# Mutations in a nanobody against a halobacterial 3-oxoacyl-ACP reductase

A loop aspartate, ringed by basic nanobody side chains in the starting model, was the most distinctive residue of this site on 3-oxoacyl-ACP reductase from Halobacteria. All structures and binding effects described here were computed, not measured.

Target sequence: MAESRNHVTVDGKRAVVIGGTSGIGRAIAVGFAADGADVVASSRTESAVAETAEELQSAGAETVVQPCDVTDRESLVALRDQVVEELGGVDVLVTSQSAIARDPIASVSENDWATVLDVQLSGVHRACQVFAPAMDDGSVVTVSSMGATLAMPETGAYSAAKGGTDAYTRVAAKELGPEVRVNAIRPGFILTPQTAEAYGEGTDRRREVERKTEPGRMGQPEELVGAAIYLASDAASYTTGEVLTVDGGFSNTAFEA

Starting nanobody (VHH): EVQLVESGGGVVQPGRSLRLSCAASGFHFEFRSMHWVRQAPGKGLEWIGNIAFKSRTDYNPSLKSLVTISRDDSTNTLYLQMNSLRAEDTAIYYCARAETRRRGGKVVIYYFKSWGKGTLVTVSS

Structure prediction before any mutation:
């Protein structure tokens, strides 16, 4: 048995970060590269993929410029094949793609509902199904949300998809183990382009985050990197089917301090 | 259960050719880099080469002109073709599956995680 499995690192691993060109996914991709992984960050937008690839290369990573769309299985197959060809394998898959439609349940359109579920839930499934055969002693990290467990008005489809992703994570861990571990990070309220307007300075949502977190602030995308590295690392060999919450204490606070 | 089973060894005359096979099961063979390694009597292990996804090959430079590695992903079978055999090619030949890492822009073997039992090749008149 390898007695050095206590190292929390992705050094020497090959990681694919879907949704890796912005927000949390980009921070994870850059953080993995800085820790010594070779990293492919992908999204639908080829120019964003190319820009992120330059950033990853500057951090010392080898990478591939290959866009993908999680609603298109063949694009995921193409991404997997390109990464295996160029990097020799896939050790870590992060599914950080996102779509949100902010509408009351009473009025959300069928199309918006279906789109959110297809990107956020079905996309996770497609990515796992496509990538798992190419992974050996691998790790999948899905991205959950406060909306998976807390009531957030006007996010019915998003919250359903994230709750479903948590359940899927447990089933995938059972079925793809022991060869592939599957875990989720549940971020709190993180300042990203996606959240910048709704949680901007002076908003009611920003003030609630400030009241209910021990740091008294929004999280930064980089503050999720340590959790991602742990779950991806060999140190997490006994962690599977788990949801790791990183939220500054928000979900554990009944009343402001 | 991962299994790797070599076959095709035996006694062969110098100058002849021999093809070894390795039947693989218990993992997704198509995506894995597969390796041939040999051990001559009283010697350490000698890496022969590997074949990766879509049949990309890499060889020990000292053996490159003498061997060819191929794979059949439809039957999960790895092959080693050896030509112009010499007495020093007498060895136990193993197929192996490796755990790999990226180092310095290339794939390196971290360790061999699965081995066959080997097949003995004896080159003798």
């Amino acid at each position: 048995m390898a007695e050095s499995r206590n190292h929390v690192t992705v050094d020497g691993k090959r990681a694919v970060v879907i949704g890796g060109t912005s927000g949390i996914g980009r921070a994870i991709a850059v953080g993995f590269a800085a820790d010594g992984a070779d990293v492919v960050a992908s999204s639908r937008t080829e120019s964003a993929v190319a820009e992120t690839a330059e950033e990853l290369q500057s951090a010392g990573a080898e990478t591939v410029v290959q866009p993908c769309d999680v609603t298109d299985r063949e694009s995921l197959v193409a991404l997997r094949d390109q990464v295996v060809e160029e990097l020799g394998g896939v050790d870590v898959l992060v599914t950080s793609q996102s779509a949100i439609a902010r509408d009351p349940i009473a009025s959300v359109s069928e199309n918006d509902w279906a789109t959110v579920l297809d990107v956020q839930l079905s996309g996770v499934h497609r990515a796992c199904q496509v990538f798992a055969p190419a992974m050996d002693d691998g790790s999948v990290v899905t991205v959950s949300s406060m909306g998976a467990t807390l009531a957030m008005p006007e996010t019915g489809a998003y919250s359903a998809a994230k709750g479903g992703t948590d359940a899927y994570t447990r089933v995938a861990a059972k079925e793809l183990g022991p060869e592939v571990r599957v875990n989720a990070i549940r971020p709190g309220f993180i300042l990203t382009p996606q959240t910048a307007e709704a949680y901007g300075e002076g908003t009611d949502r920003r003030r609630e985050v400030e009241r209910k977190t021990e740091p008294g602030r929004m999280g930064q995308p980089e503050e999720l990197v340590g959790a991602a590295i742990y779950l991806a690392s060999d140190a997490a060999s006994y962690t599977t089917g788990e949801v790791l919450t990183v939220d500054g204490g928000f979900s554990n606070t009944a009343f402001e301090a | 259960e991962v299994q790797l089973v070599e076959s095709g060894g035996g006694v062969v005359q110098p100058g002849r050719s021999l093809r070894l096979s390795c039947a693989a099961s218990g993992f997704h063979f198509e995506f894995r880099s597969m390796h041939w390694v040999r051990q001559a009597p009283g010697k350490g292990l000698e890496w022969i080469g590997n074949i990766a996804f879509k049949s990309r090959t890499d060889y020990n430079p000292s053996l490159k002109s003498l061997v060819t590695i191929s794979r059949d992903d439809s039957t999960n079978t790895l092959y080693l073709q050896m030509n112009s055999l010499r007495a020093e090619d007498t060895a136990i030949y193993y197929c192996a599956r490796a755990e790999t890492r990226r180092r310095g822009g290339k794939v390196v073997i971290y360790y061999f995680k699965s081995w066959g039992k080997g097949t003995l090749v004896t080159v003798s008149s």

Numbering is sequential along each chain rather than by an antibody scheme, making that target aspartate D136. Each candidate was built on, and compared with, the best design so far, termed the incumbent.

## F53V

F53V in CDR2 was predicted to be a loss for binding. The phenylalanine had rested against D81, V84 and E85 on a target helix, whereas valine reached only V84. The smaller side chain probably covered too little of the helix, and F53 was retained.

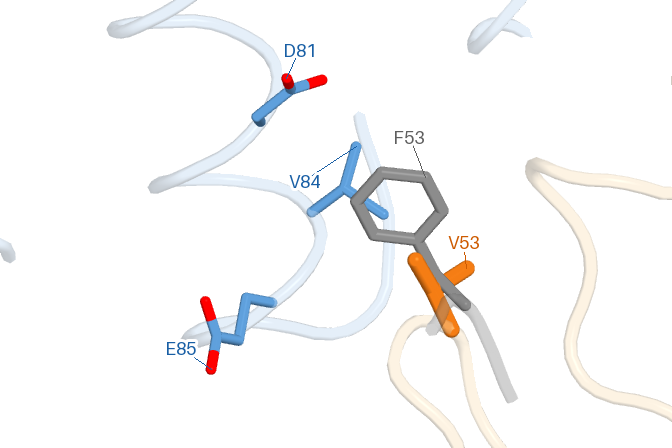
F53V is shown with the old side chain in gray, the new one in orange, and target residues D81, V84 and E85 in blue. Here and below, any dashes link polar atoms that lie close in one sampled model; the text counts only contacts that most of the models share.

## F31Y

The CDR1 candidate F31Y was judged about equivalent to the incumbent in predicted binding. Both rings lay against target R80, P133 and A134, and tyrosine added a hydrogen bond to R80. That bond may only have repaid the cost of taking the hydroxyl out of water. The mutation was not kept.

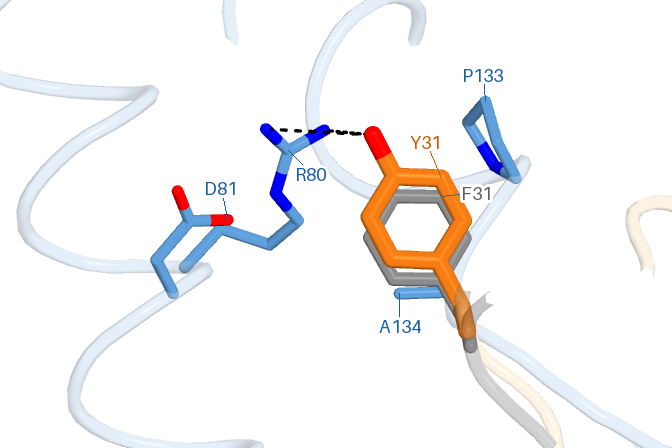
F31Y is shown beside target R80, D81, P133 and A134.

## K54R

After K54R in CDR2, the computed affinity was higher. Lysine had formed a salt bridge with target E85; arginine kept it while also lying against and pairing with D81. Its broad guanidinium group plausibly suited carboxylates one helical turn apart. This candidate became the incumbent.

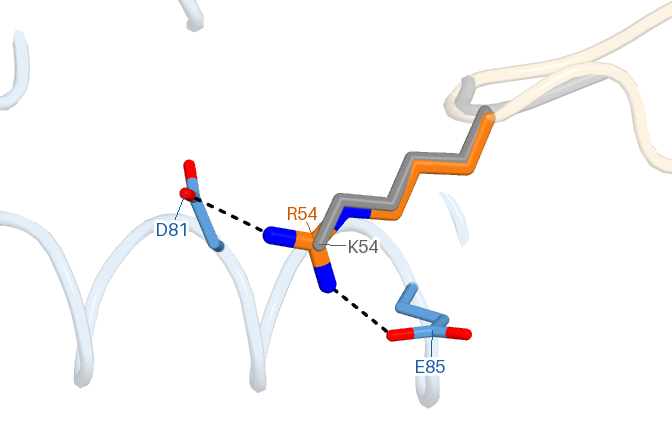
K54R is shown with target D81 and E85.

## T100L

The CDR3 candidate T100L underperformed the incumbent in modelled binding. Threonine's side chain had hydrogen-bonded to target R14, which leucine engaged only through its backbone. Nearby charges rearranged: binder E99 paired with R14, binder R101 and R103 paired with target D38, and R101 left target D234. Losing the hydroxyl may have contributed, but these mixed changes obscured the cause. T100 stayed.

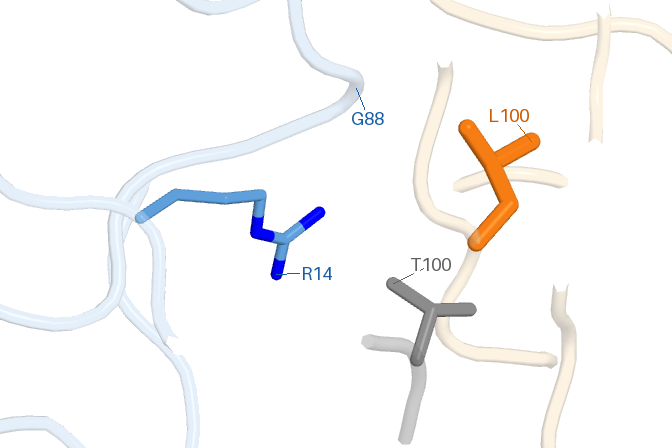
T100L is shown near target R14 and G88.

## R32S

Predicted binding was impaired by R32S in CDR1. Arginine had lain against target D136, formed a salt bridge with it, and hydrogen-bonded to the backbone of P133 and M135. Serine made no lasting contact, and the nanobody shifted. New packing elsewhere apparently could not replace this long, charged anchor, so R32 was retained.

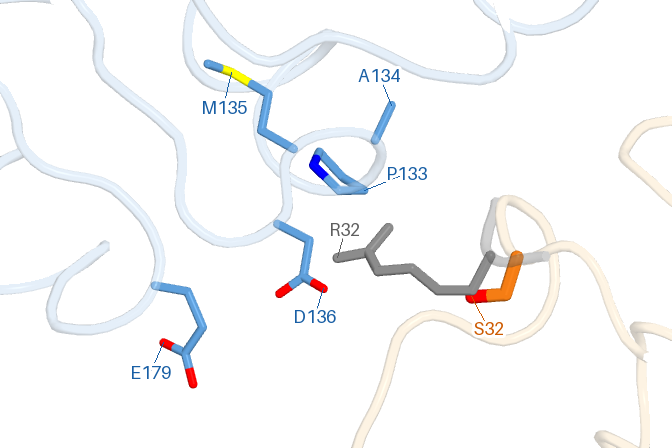
R32S is shown with target P133, A134, M135, D136 and E179.

## E99R

E99R in CDR3 made little difference to predicted binding. Glutamate had sat near the like charges of target D136 and D137. Arginine paired with target D91 and hydrogen-bonded to the G12 backbone, but approached the positive K13 and R14. The pose shifted, binder R101 exchanged target D234 for D38, and binder T100 lost its side-chain bond to R14. Gains and costs may have cancelled, and the incumbent stood.

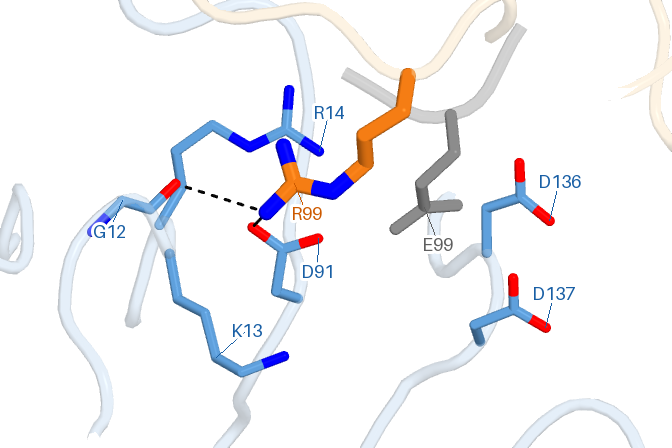
E99R is shown among target G12, K13, R14, D91, D136 and D137.

## E99R, R102Y and V108I

The candidate combining E99R, R102Y and V108I in CDR3 was predicted to bind better than the incumbent. R99 again engaged target D91 and G12. R102 had paired with target D38, touched R14 and L87, and shared a backbone hydrogen bond with G12. Tyrosine instead lay against L87 and G88, with a backbone bond to L87. Binder R101 and R103 now contacted D38, while position 108 made no stable contact before or after.

Since E99R alone had been neutral, the new packing around Y102 was a plausible contributor, although neither R102Y nor V108I was tested separately. All three mutations were carried forward.

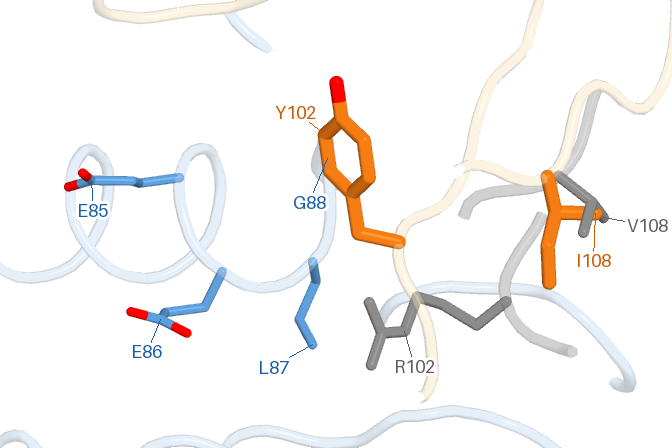
R102Y and V108I are shown with target E85, E86, L87 and G88, with the old binder superposed on the new pose.

## F53W, R97N and R99K

With F53W, R97N and R99K together, the expected affinity was lower. Tryptophan covered the same helix residues as phenylalanine, though binder R54 lost its packing against target D81. N97 gave up the salt bridge to target D136. K99 still paired with target D91 but bonded to the backbone of D136 rather than G12. The missing bridge was a reasonable suspect, but the effects could not be separated. None was kept.

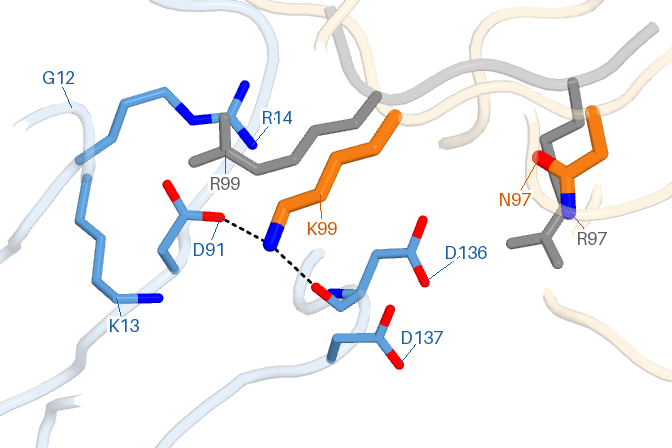
R99K and R97N are shown with target G12, K13, R14, D91, D136 and D137.

## R54Y

The R54Y candidate fell short of the incumbent in computed binding. Tyrosine touched target D81 and E85 and hydrogen-bonded to D81, but could not reproduce arginine's salt bridges. This acidic helix face appeared to prefer positive charge to a neutral ring, and R54 remained.

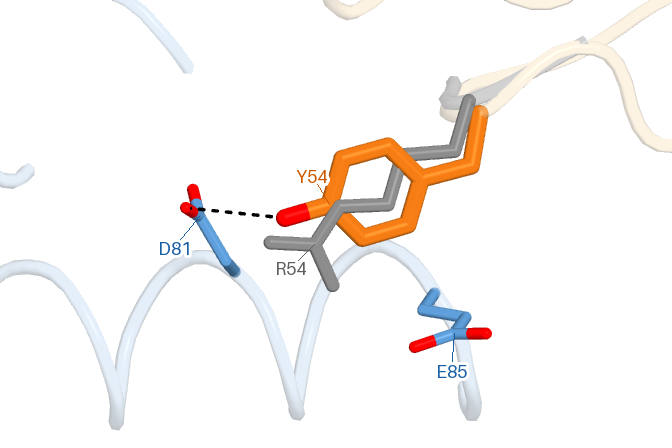
R54Y is shown beside target D81 and E85.

## R32F, F53K and R54I

Modelled binding was severely impaired under R32F, F53K and R54I. F32 rested on target A134, M135 and D136 without arginine's polar bonds. K53 traded aromatic packing for a salt bridge to target D81, and I54 lost hold of the helix. The set probably mismatched the surface by placing hydrophobic groups at charge-pairing positions and a charge at a packing position. Individual costs were unresolved, and the candidate was discarded.

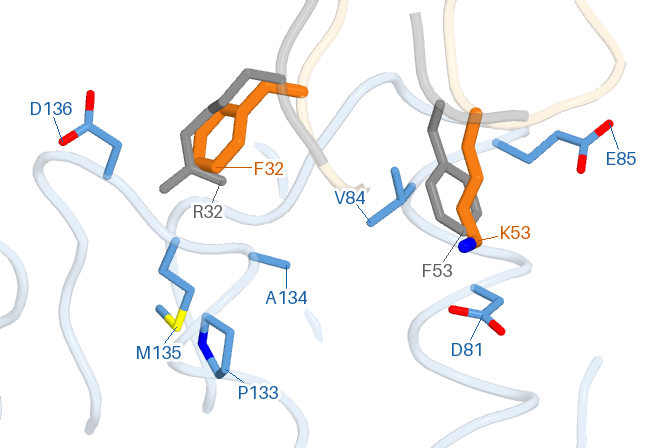
R32F and F53K are shown with target D81, V84, E85 and P133 through D136.

## Y110E

Y110E in CDR3 emerged as a predicted gain for binding. Tyrosine had only grazed target G12, and glutamate made no persistent contact, so the contacts did not explain the result. The candidate became the incumbent.

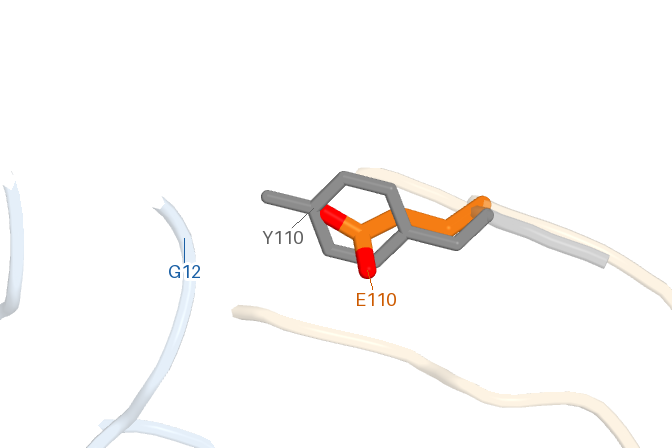
Y110E is shown with target G12.

## G104R

Compared with the incumbent, G104R in CDR3 gave roughly equivalent computed binding. Glycine's backbone hydrogen bond to target E62 gave way to a salt bridge with the same residue. Exchanging one polar contact for another may have brought no net benefit, and G104 was retained.

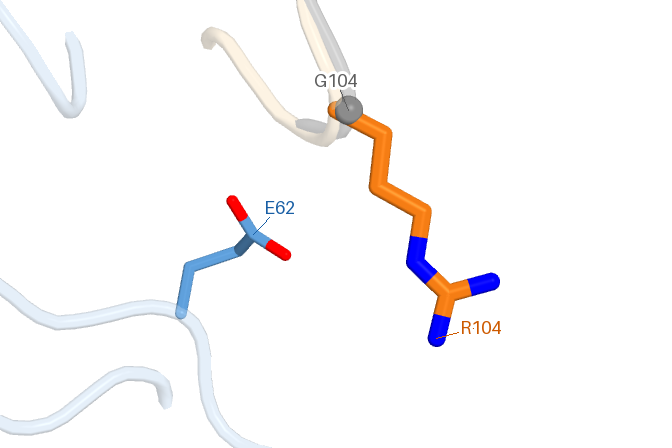
G104R is shown beside target E62.

## F31Y, R103N and K113S

After F31Y, R103N and K113S, the predicted affinity was far lower. Y31 again added a hydrogen bond to target R80. R103 had paired with target D38, lain against D38 and E62, and bonded to the G60 backbone, whereas asparagine merely brushed E62. S113 lost the salt bridges to target D136 and D137. Because F31Y had been neutral earlier, the CDR3 mutations were the likelier cause, singly or together. The incumbent was unchanged.

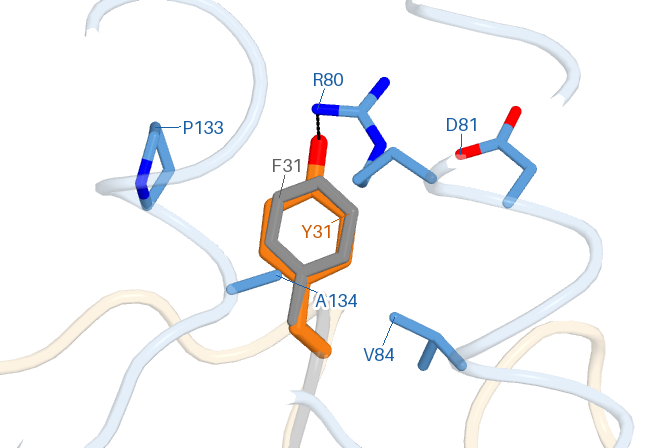
F31Y is shown with target R80, D81, V84, P133 and A134.

## T100Y, R103S and K113H

The candidate carrying T100Y, R103S and K113H greatly underperformed the incumbent in modelled binding. None of the new residues held a stable contact, removing their predecessors' links to target R14, D38, G60, E62, D136 and D137. The nanobody shifted, and its R32 also lost the bridge to D136. Weaker charge pairing along CDR3 was a plausible cause, though the bulk of Y100 could have contributed. The mutations were dropped.

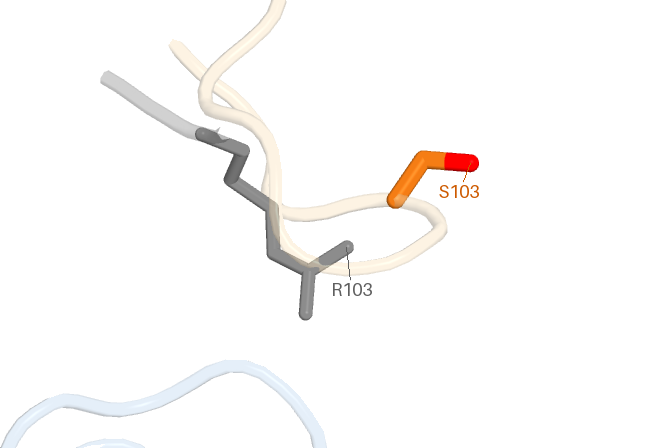
R103S is shown with the old binder superposed on the new pose and no target residue near enough to draw.

## The resulting design and the target's preferences

The best design carried K54R, E99R, R102Y, V108I and Y110E. It was predicted to bind far better than the starting nanobody, with a confidently modelled interface.

Final sequence: EVQLVESGGGVVQPGRSLRLSCAASGFHFEFRSMHWVRQAPGKGLEWIGNIAFRSRTDYNPSLKSLVTISRDDSTNTLYLQMNSLRAEDTAIYYCARARTRYRGGKVIIEYFKSWGKGTLVTVSS

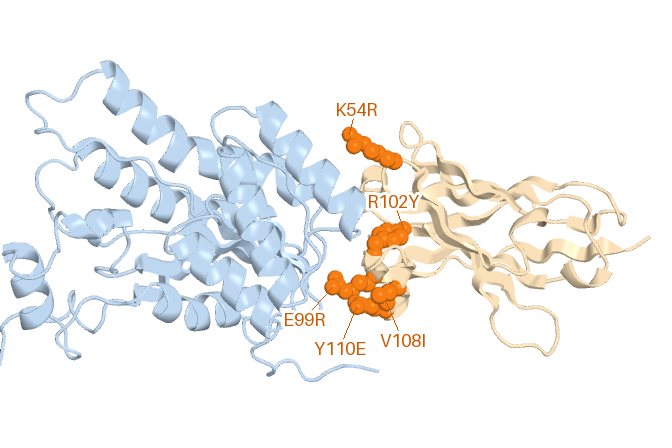
The final complex is shown with the target in pale blue, the binder in pale orange, and side chains that differ from the start as orange spheres.

The predictions favored long, basic side chains facing the target's carboxylates. Single mutations supported binder R32 against target D136 and the adjacent backbone, and binder R54 across target D81 and E85. Binder R97, R103 and K113, which paired with D136, D38 and D136/D137 respectively, also appeared valuable, although they were changed only in combinations.

Aromatic rings supplied much of the packing: binder F53 on the helix around target V84, and phenylalanine or tyrosine at position 31 against target P133 and A134. Binder Y102 beside target L87 was favored as part of a set with R99 and I108. Threonine was preferred to leucine at position 100, and glutamate to tyrosine at 110 for no evident structural reason.

The predictions argued against shrinking F53 or replacing the basic anchors with short or neutral residues. They did not reward every added positive charge: E99R alone and G104R each formed a salt bridge while giving up other interactions, and left expected binding about the same.